Hydrophobic side chains and charged lysines lie close together on the strands of this site, part of a DUF493 domain-containing protein from Cytophagales. A binder faces the problem of covering the greasy surface while paying for any charge it takes out of water.

Target sequence: MDQSTDSFKEKLDNTHSFPTLYVFKFIVKPDQVNEIEKLFPKHEVTQKSSSGGKYVSTTVKIMAASSQEIIDHYQEAAKIEGIISL

Starting nanobody: QVQLQESGGGLVQAGGSLRLSCAASAASGSIEIMGWYRQAPGKERAAAAAATNEGLTYAADSVKGRFTISRDNAKNTVYLQMNSLKPEDTAVYYCAAILEYDILNRYWGQGTQVTVSS

Predicted structure:
């Protein structure tokens, strides 16, 4: 478990009481949207194209049960090449 | 920015029902999610139910099957139908919103008291 993950979890726990509403935004290429969808199989992933379709802004809206749930989603998303987490 | 106006709280006997309403007056921007948090005495404010602008709904485990949320996008209004109320549902209920271009902030209503007597 790395220290930056522990620090982020502590920040989430200090700023939120759970369950809480949380919104993710990820910038990916169009062929990567399905990878985001696989990470959130019970949630709707909405998208907006940008720059003539070169990139897609994806949005996922959840009710998170814990800070660890939020962190797990970011860690899985980070495996997607070139992803930008907003 | 958004202003949230709640209504519908009150005193009800256990087993009863209440319907909460929350209207948003937003001059610009999409409201990604609207919902209800509640804060019981001595507890932290926690999410109870929410609806996205696409029509997906969420409920905390403690209220599933008893609370139903709905959202009228044309009126920027969310409703919480609260059935089979229990004394532990006693709390101040706060309407909350998350805006498309401000996803790290939550905007809050003033809160409405729900009291469930046994």
């Amino acid at each position: 478990m790395d220290q930056s993950t522990d620090s982020f979890k502590e920040k989430l726990d200090n700023t939120h009481s759970f369950p809480t509403l949380y919104v993710f935004k990820f910038i990916v290429k169009p062929d990567q949207v399905n990878e985001i969808e696989k990470l959130f199989p019970k949630h709707e992933v909405t998208q907006k194209s940008s720059s003539g379709g070169k990139y897609v802004s994806t949005t996922v809206k959840i009710m998170a049960a814990s800070s660890q749930e939020i962190i797990d989603h970011y860690q899985e998303a980070a495996k997607i090449e070139g992803i930008i987490s907003l | 920015q958004v202003q949230l106006q709640e209504s519908g709280g009150g005193l009800v006997q256990a087993g009863g029902s209440l319907r909460l309403s929350c209207a948003a007056s937003a001059a610009s921007g999409s409201i990604e999610i609207m919902g209800w948090y509640r804060q019981a005495p001595g507890k932290e404010r926690a999410a109870a139910a929410a609806a996205t602008n696409e029509g997906l709904t969420y409920a905390a485990d403690s209220v599933k099957g008893r609370f139903t949320i709905s959202r009228d996008n044309a009126k920027n209004t969310v409703y919480l139908q609260m059935n089979s109320l229990k004394p532990e549902d006693t709390a101040v209920y706060y309407c909350a919103a998350i805006l498309e271009y401000d996803i790290l902030n939550r905007y809050w209503g003033q809160g409405t008291q729900v009291t469930v007597s046994s």

Every structure and outcome here is computed, and no binding has been measured. Numbering runs sequentially along each chain and follows no antibody scheme. Edits are always in the nanobody, and each design is compared with its parent, the best design so far.

Should Y58D and R106Y go into affinity maturation? In CDR2, Y58 lies against target H43, K61, I62 and M63 and hydrogen-bonds to the K61 backbone. In CDR3, R106 hydrogen-bonds to the backbone of target L21.

Prediction: No; they seem to undermine binding severely, and the model cannot place the nanobody reliably. A carboxylate beside hydrophobic residues may be costly, but either edit could be responsible.

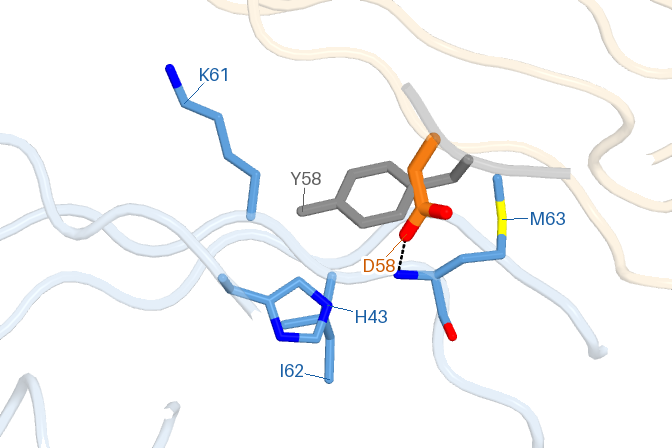
Y58D near target H43, K61, I62 and M63, with the old side chain gray, the new one orange and target residues blue. Only one of the repeated predictions is pictured each time, with dashes for its possible hydrogen bonds; the text follows the consensus of the predictions, so the two can differ.

Will Y101L let the binder engage the target more strongly? Y101, in CDR3, only grazes target K48.

Prediction: No, about as strongly. Leucine makes no lasting contact, suggesting that this position contributes little. The parent keeps its tyrosine.

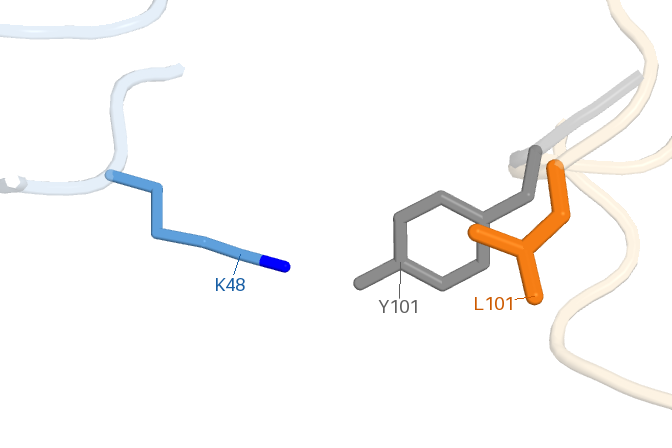
Y101L near target K48.

Might Y58L be expected to bind more poorly? It replaces the tyrosine covering target H43 and K61 through M63.

Prediction: No; it should bind better, and it becomes the parent. Leucine still covers target K61, I62 and M63, though it gives up H43 and the hydrogen bond. A compact, nonpolar side chain seems to suit this strand better than a ring.

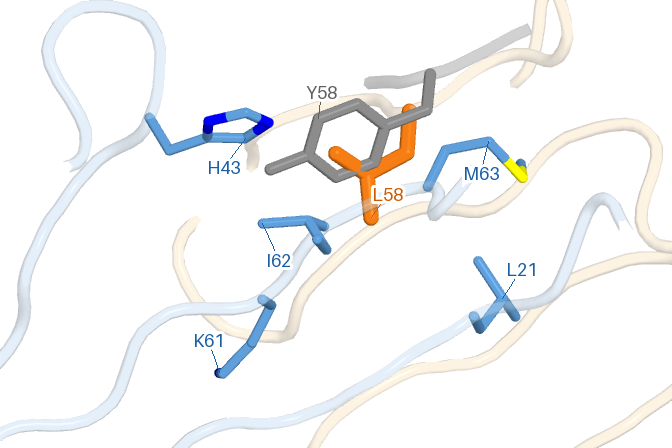
Y58L among target L21, H43, K61, I62 and M63.

Are E32G and I103H deleterious to binding? E32, in CDR1, forms a salt bridge with target K61, while I103, in CDR3, rests on target V23 and K25.

Prediction: No; they are advantageous, and both are carried forward. The G32 backbone hydrogen-bonds to target K61, and H103 adds target L86 to the old contacts. Binder E100 moves its salt bridge from target K48 to K61 and gains a backbone hydrogen bond to target K25. Removing one glutamate may make room for another, although the two edits cannot be judged separately.

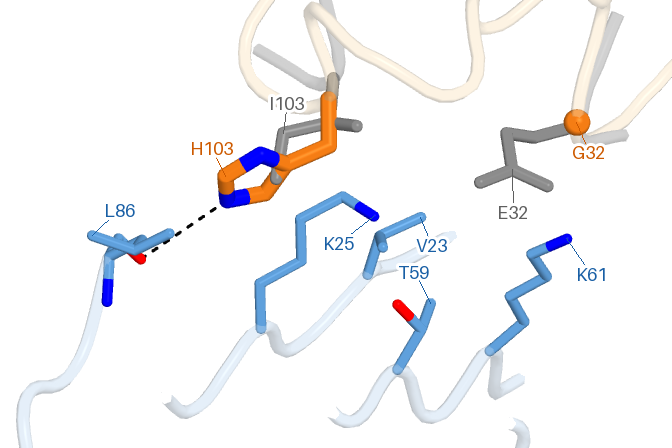
E32G and I103H with target V23, K25, T59, K61 and L86.

Would G32P and N53H disrupt binding? Both the G32 backbone and N53, in CDR2, hydrogen-bond to target K61.

Prediction: Yes, binding is badly disrupted. Neither replacement holds a contact, and binder E100 loses its links to target K25 and K61. Stripping polar partners from these lysines is the likely cost.

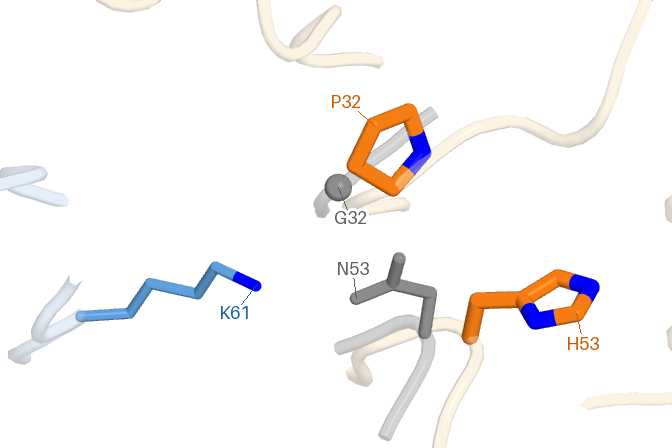
G32P and N53H near target K61.

Is A50D worth pursuing for binding? A50, in CDR2, sits against target L21.

Prediction: No, it binds far worse, with no dependable model of the complex. This single edit probably forces a charge against the leucine, where it would lose water without gaining a partner.

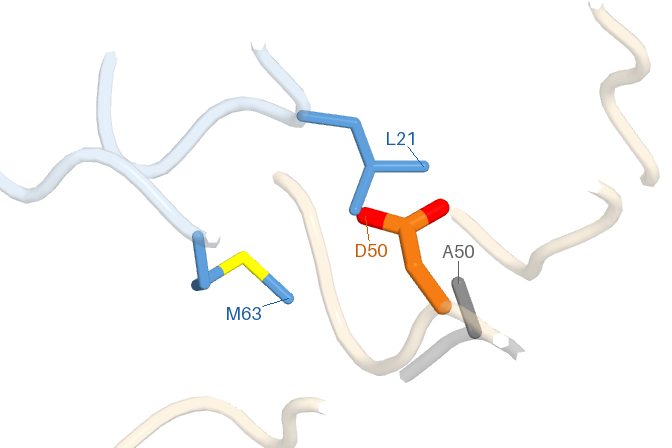
A50D, laid onto the parent's pose, with target L21 and M63.

Should G32A and L58F go into affinity maturation? G32 bonds to target K61 through its backbone, and L58 now lies on target I62 and M63.

Prediction: No; they seem to undermine binding. A32 touches target K61 without the hydrogen bond, while F58 spreads onto target H43 and K61. The wider contact may not repay the lost bond, or the ring may fit less well.

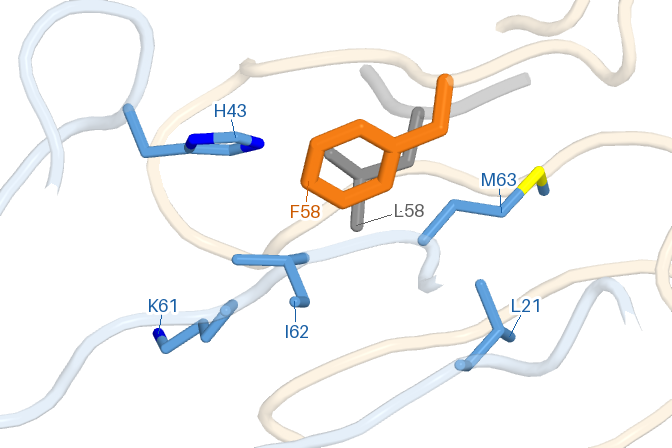
L58F among target L21, H43, K61, I62 and M63.

Will L58H and H103I strengthen the binder's hold? L58 covers target I62 and M63, and H103 meets target V23, K25 and L86.

Prediction: No, the hold is much weaker, and its geometry is uncertain. Isoleucine at 103 is compatible with the earlier complexes, so suspicion leans toward the polar histidine at 58, though that edit is not tested alone.

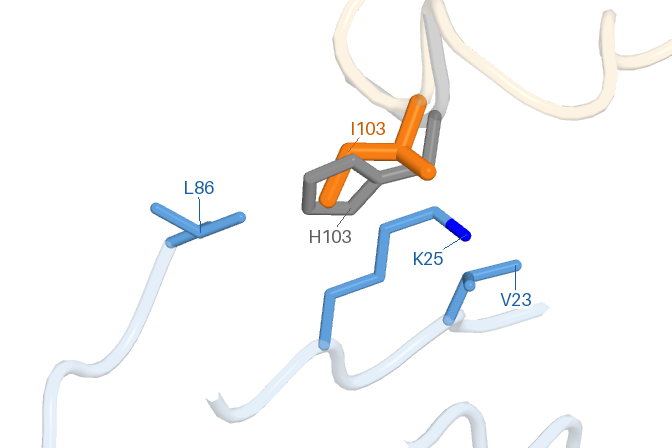
H103I, laid onto the parent's pose, with target V23, K25 and L86.

Might the design with G32P and A59Y bind more poorly? G32 hydrogen-bonds to target K61, while A59, in CDR2, just brushes target M63.

Prediction: Yes, much poorer binding is expected. Y59 still hardly reaches the methionine, P32 loses contact, and binder N53 loses its bond to target K61. As in the earlier design containing P32, the polar network around that lysine appears to suffer.

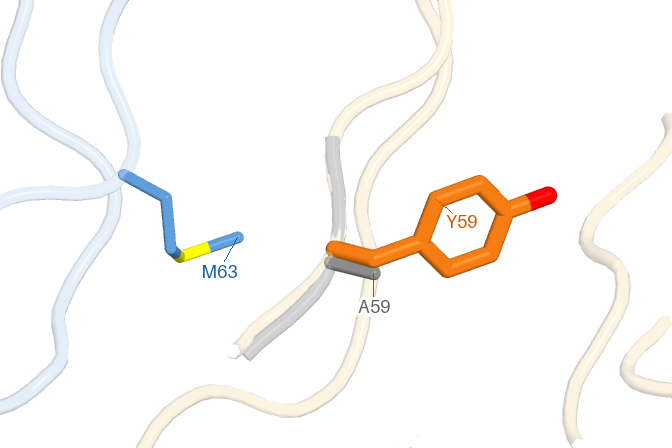
A59Y near target M63.

Are N53T and L58K deleterious to binding? N53 hydrogen-bonds to target K61, next to the patch of target I62 and M63 under L58.

Prediction: Yes, deleterious. T53 scarcely reaches target K61. K58 keeps the packing and bonds to the target K61 backbone, but this apparently cannot offset the lost asparagine bond, the added positive charge, or both.

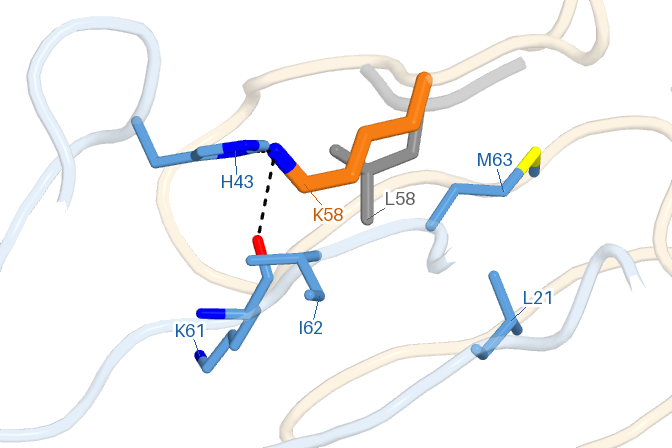
L58K among target L21, H43, K61, I62 and M63.

Would I33V and I98V disrupt binding? I33, in CDR1, touches target K61, and I98, in CDR3, touches target V23.

Prediction: Yes, severely, and no trustworthy arrangement emerges. Each edit removes just one carbon. That might loosen the interface or the nanobody's own loops, but there are no contacts to explain so large an effect.

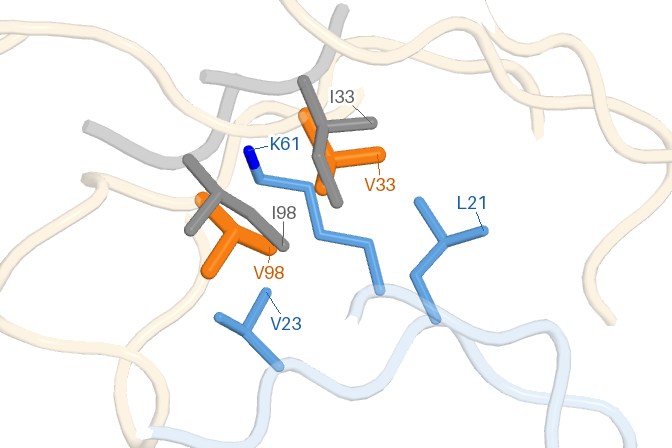
I33V and I98V with target L21, V23 and K61.

Is the design with G32Y and H103M worth pursuing? G32 offers its backbone to target K61, and H103 lies across target V23, K25 and L86.

Prediction: No, it binds far worse, and its placement is unresolved. Tyrosine may crowd the space that glycine leaves open, although methionine could share the blame.

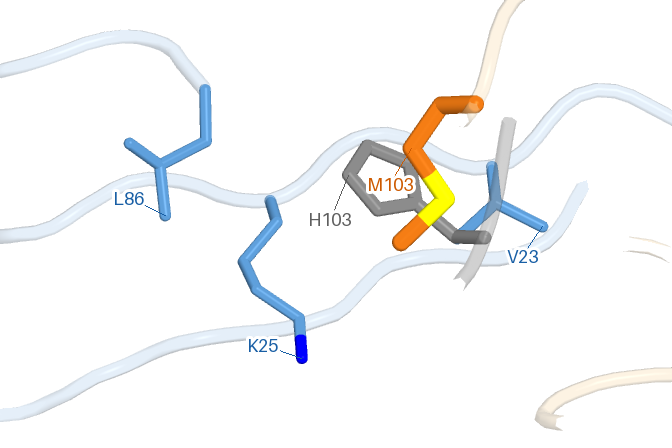
H103M with target V23, K25 and L86.

Should E54Y and R106L go into affinity maturation? E54, in CDR2, touches target T46 and pairs with target K61, while R106 bonds to the target L21 backbone.

Prediction: No; they seem to undermine binding greatly, leaving no convincing complex. Two charged side chains with polar partners disappear together, and either loss could matter.

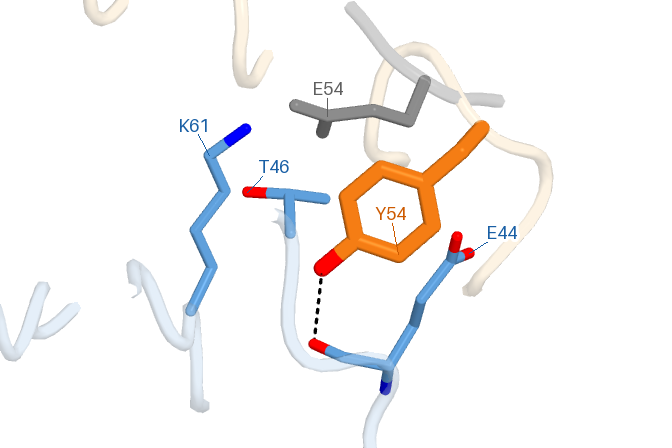
E54Y near target E44, T46 and K61.

Will G32E and H103P let the binder engage more strongly? The edits affect the backbone bond to target K61 and the contacts with target V23, K25 and L86.

Prediction: No, less strongly. E32 forms salt bridges with target K25 and K61, but binder E100 leaves both and returns to target K48. P103 misses target L86. The two glutamates seem to compete, so the new salt bridges may merely displace useful ones.

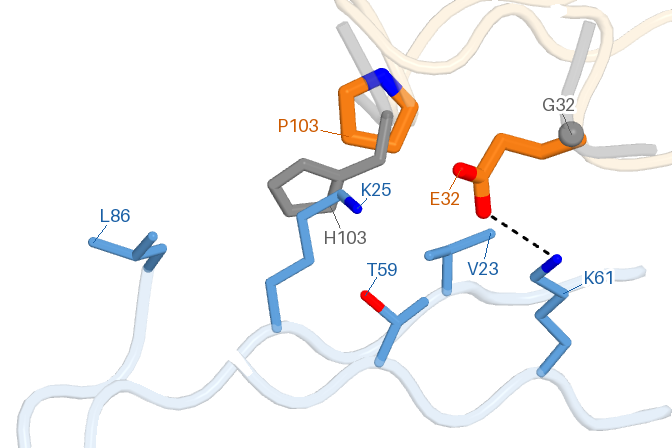
G32E and H103P with target V23, K25, T59, K61 and L86.

Might T52A with R106P be expected to bind more poorly? T52, in CDR2, leans on target K61, and R106 bonds to the target L21 backbone.

Prediction: Yes, poorer binding is expected. A52 hardly meets the lysine, and P106 keeps no contact. Binder I98 and H103 also lose target V23 and L86, respectively, suggesting that proline shifts CDR3.

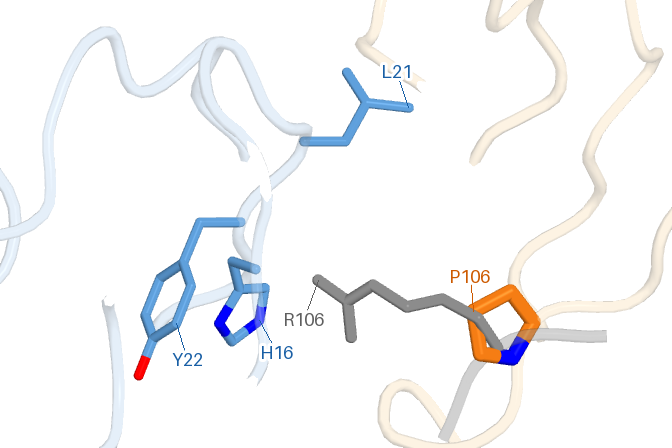
R106P near target H16, L21 and Y22.

Are G32V and I98F deleterious to binding? G32 bonds to target K61, and I98 rests on target V23.

Prediction: Yes, highly deleterious. V32 touches target K61 without a hydrogen bond, binder E100 loses its salt bridge, and F98 meets target L21 in place of V23. Added bulk at either position may spoil the fit.

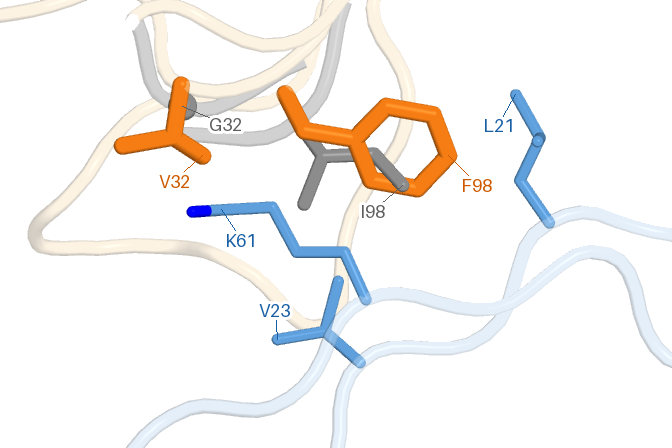
G32V and I98F with target L21, V23 and K61.

Would E54T and L56R disrupt binding? In CDR2, E54 touches target T46 and pairs with target K61, while L56 only skims target E44 and K61.

Prediction: No, they enhance binding, and both are kept. T54 hydrogen-bonds to target E44, and both new side chains lie against it. Removing a negative charge and adding a positive one plausibly suits this acidic spot, although R56 forms no modelled salt bridge and neither edit is tested alone.

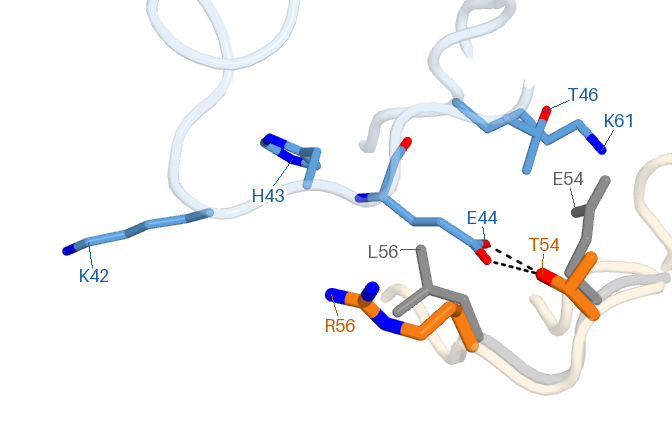
E54T and L56R with target K42, H43, E44, T46 and K61.

This last design is the best overall. It carries E32G, E54T, L56R, Y58L and I103H, has a confidently modelled interface, and is predicted to bind far better than the starting nanobody.

Final sequence: QVQLQESGGGLVQAGGSLRLSCAASAASGSIGIMGWYRQAPGKERAAAAAATNTGRTLAADSVKGRFTISRDNAKNTVYLQMNSLKPEDTAVYYCAAILEYDHLNRYWGQGTQVTVSS

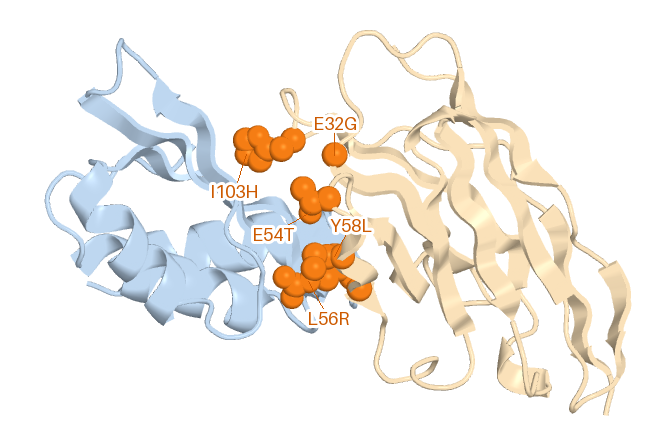
The whole final complex, with the target pale blue, the binder pale orange and side chains that differ from the start as orange spheres.

The predictions favor closely fitted nonpolar cover for target L21, V23, I62 and M63: a small binder A50, an aliphatic L58 and isoleucine at 98. Binder Y37, E44 and A47 in the framework, never edited, join R106 in hydrogen bonding along target S17 to L21.

Around target K61, they favor glycine at binder 32, the polar partners N53 and E100, and packing from I33 and T52. At the edges, they favor binder H103 reaching target L86, and a neutral T54 with a basic R56 facing target E44.

They argue against charge at binder 50 or 58, rings at 58, larger residues at 32, proline at 32, 103 or 106, and shortening both I33 and I98. The preferences for A50 and L58 rest on single edits, while the others come from paired edits and are less certain.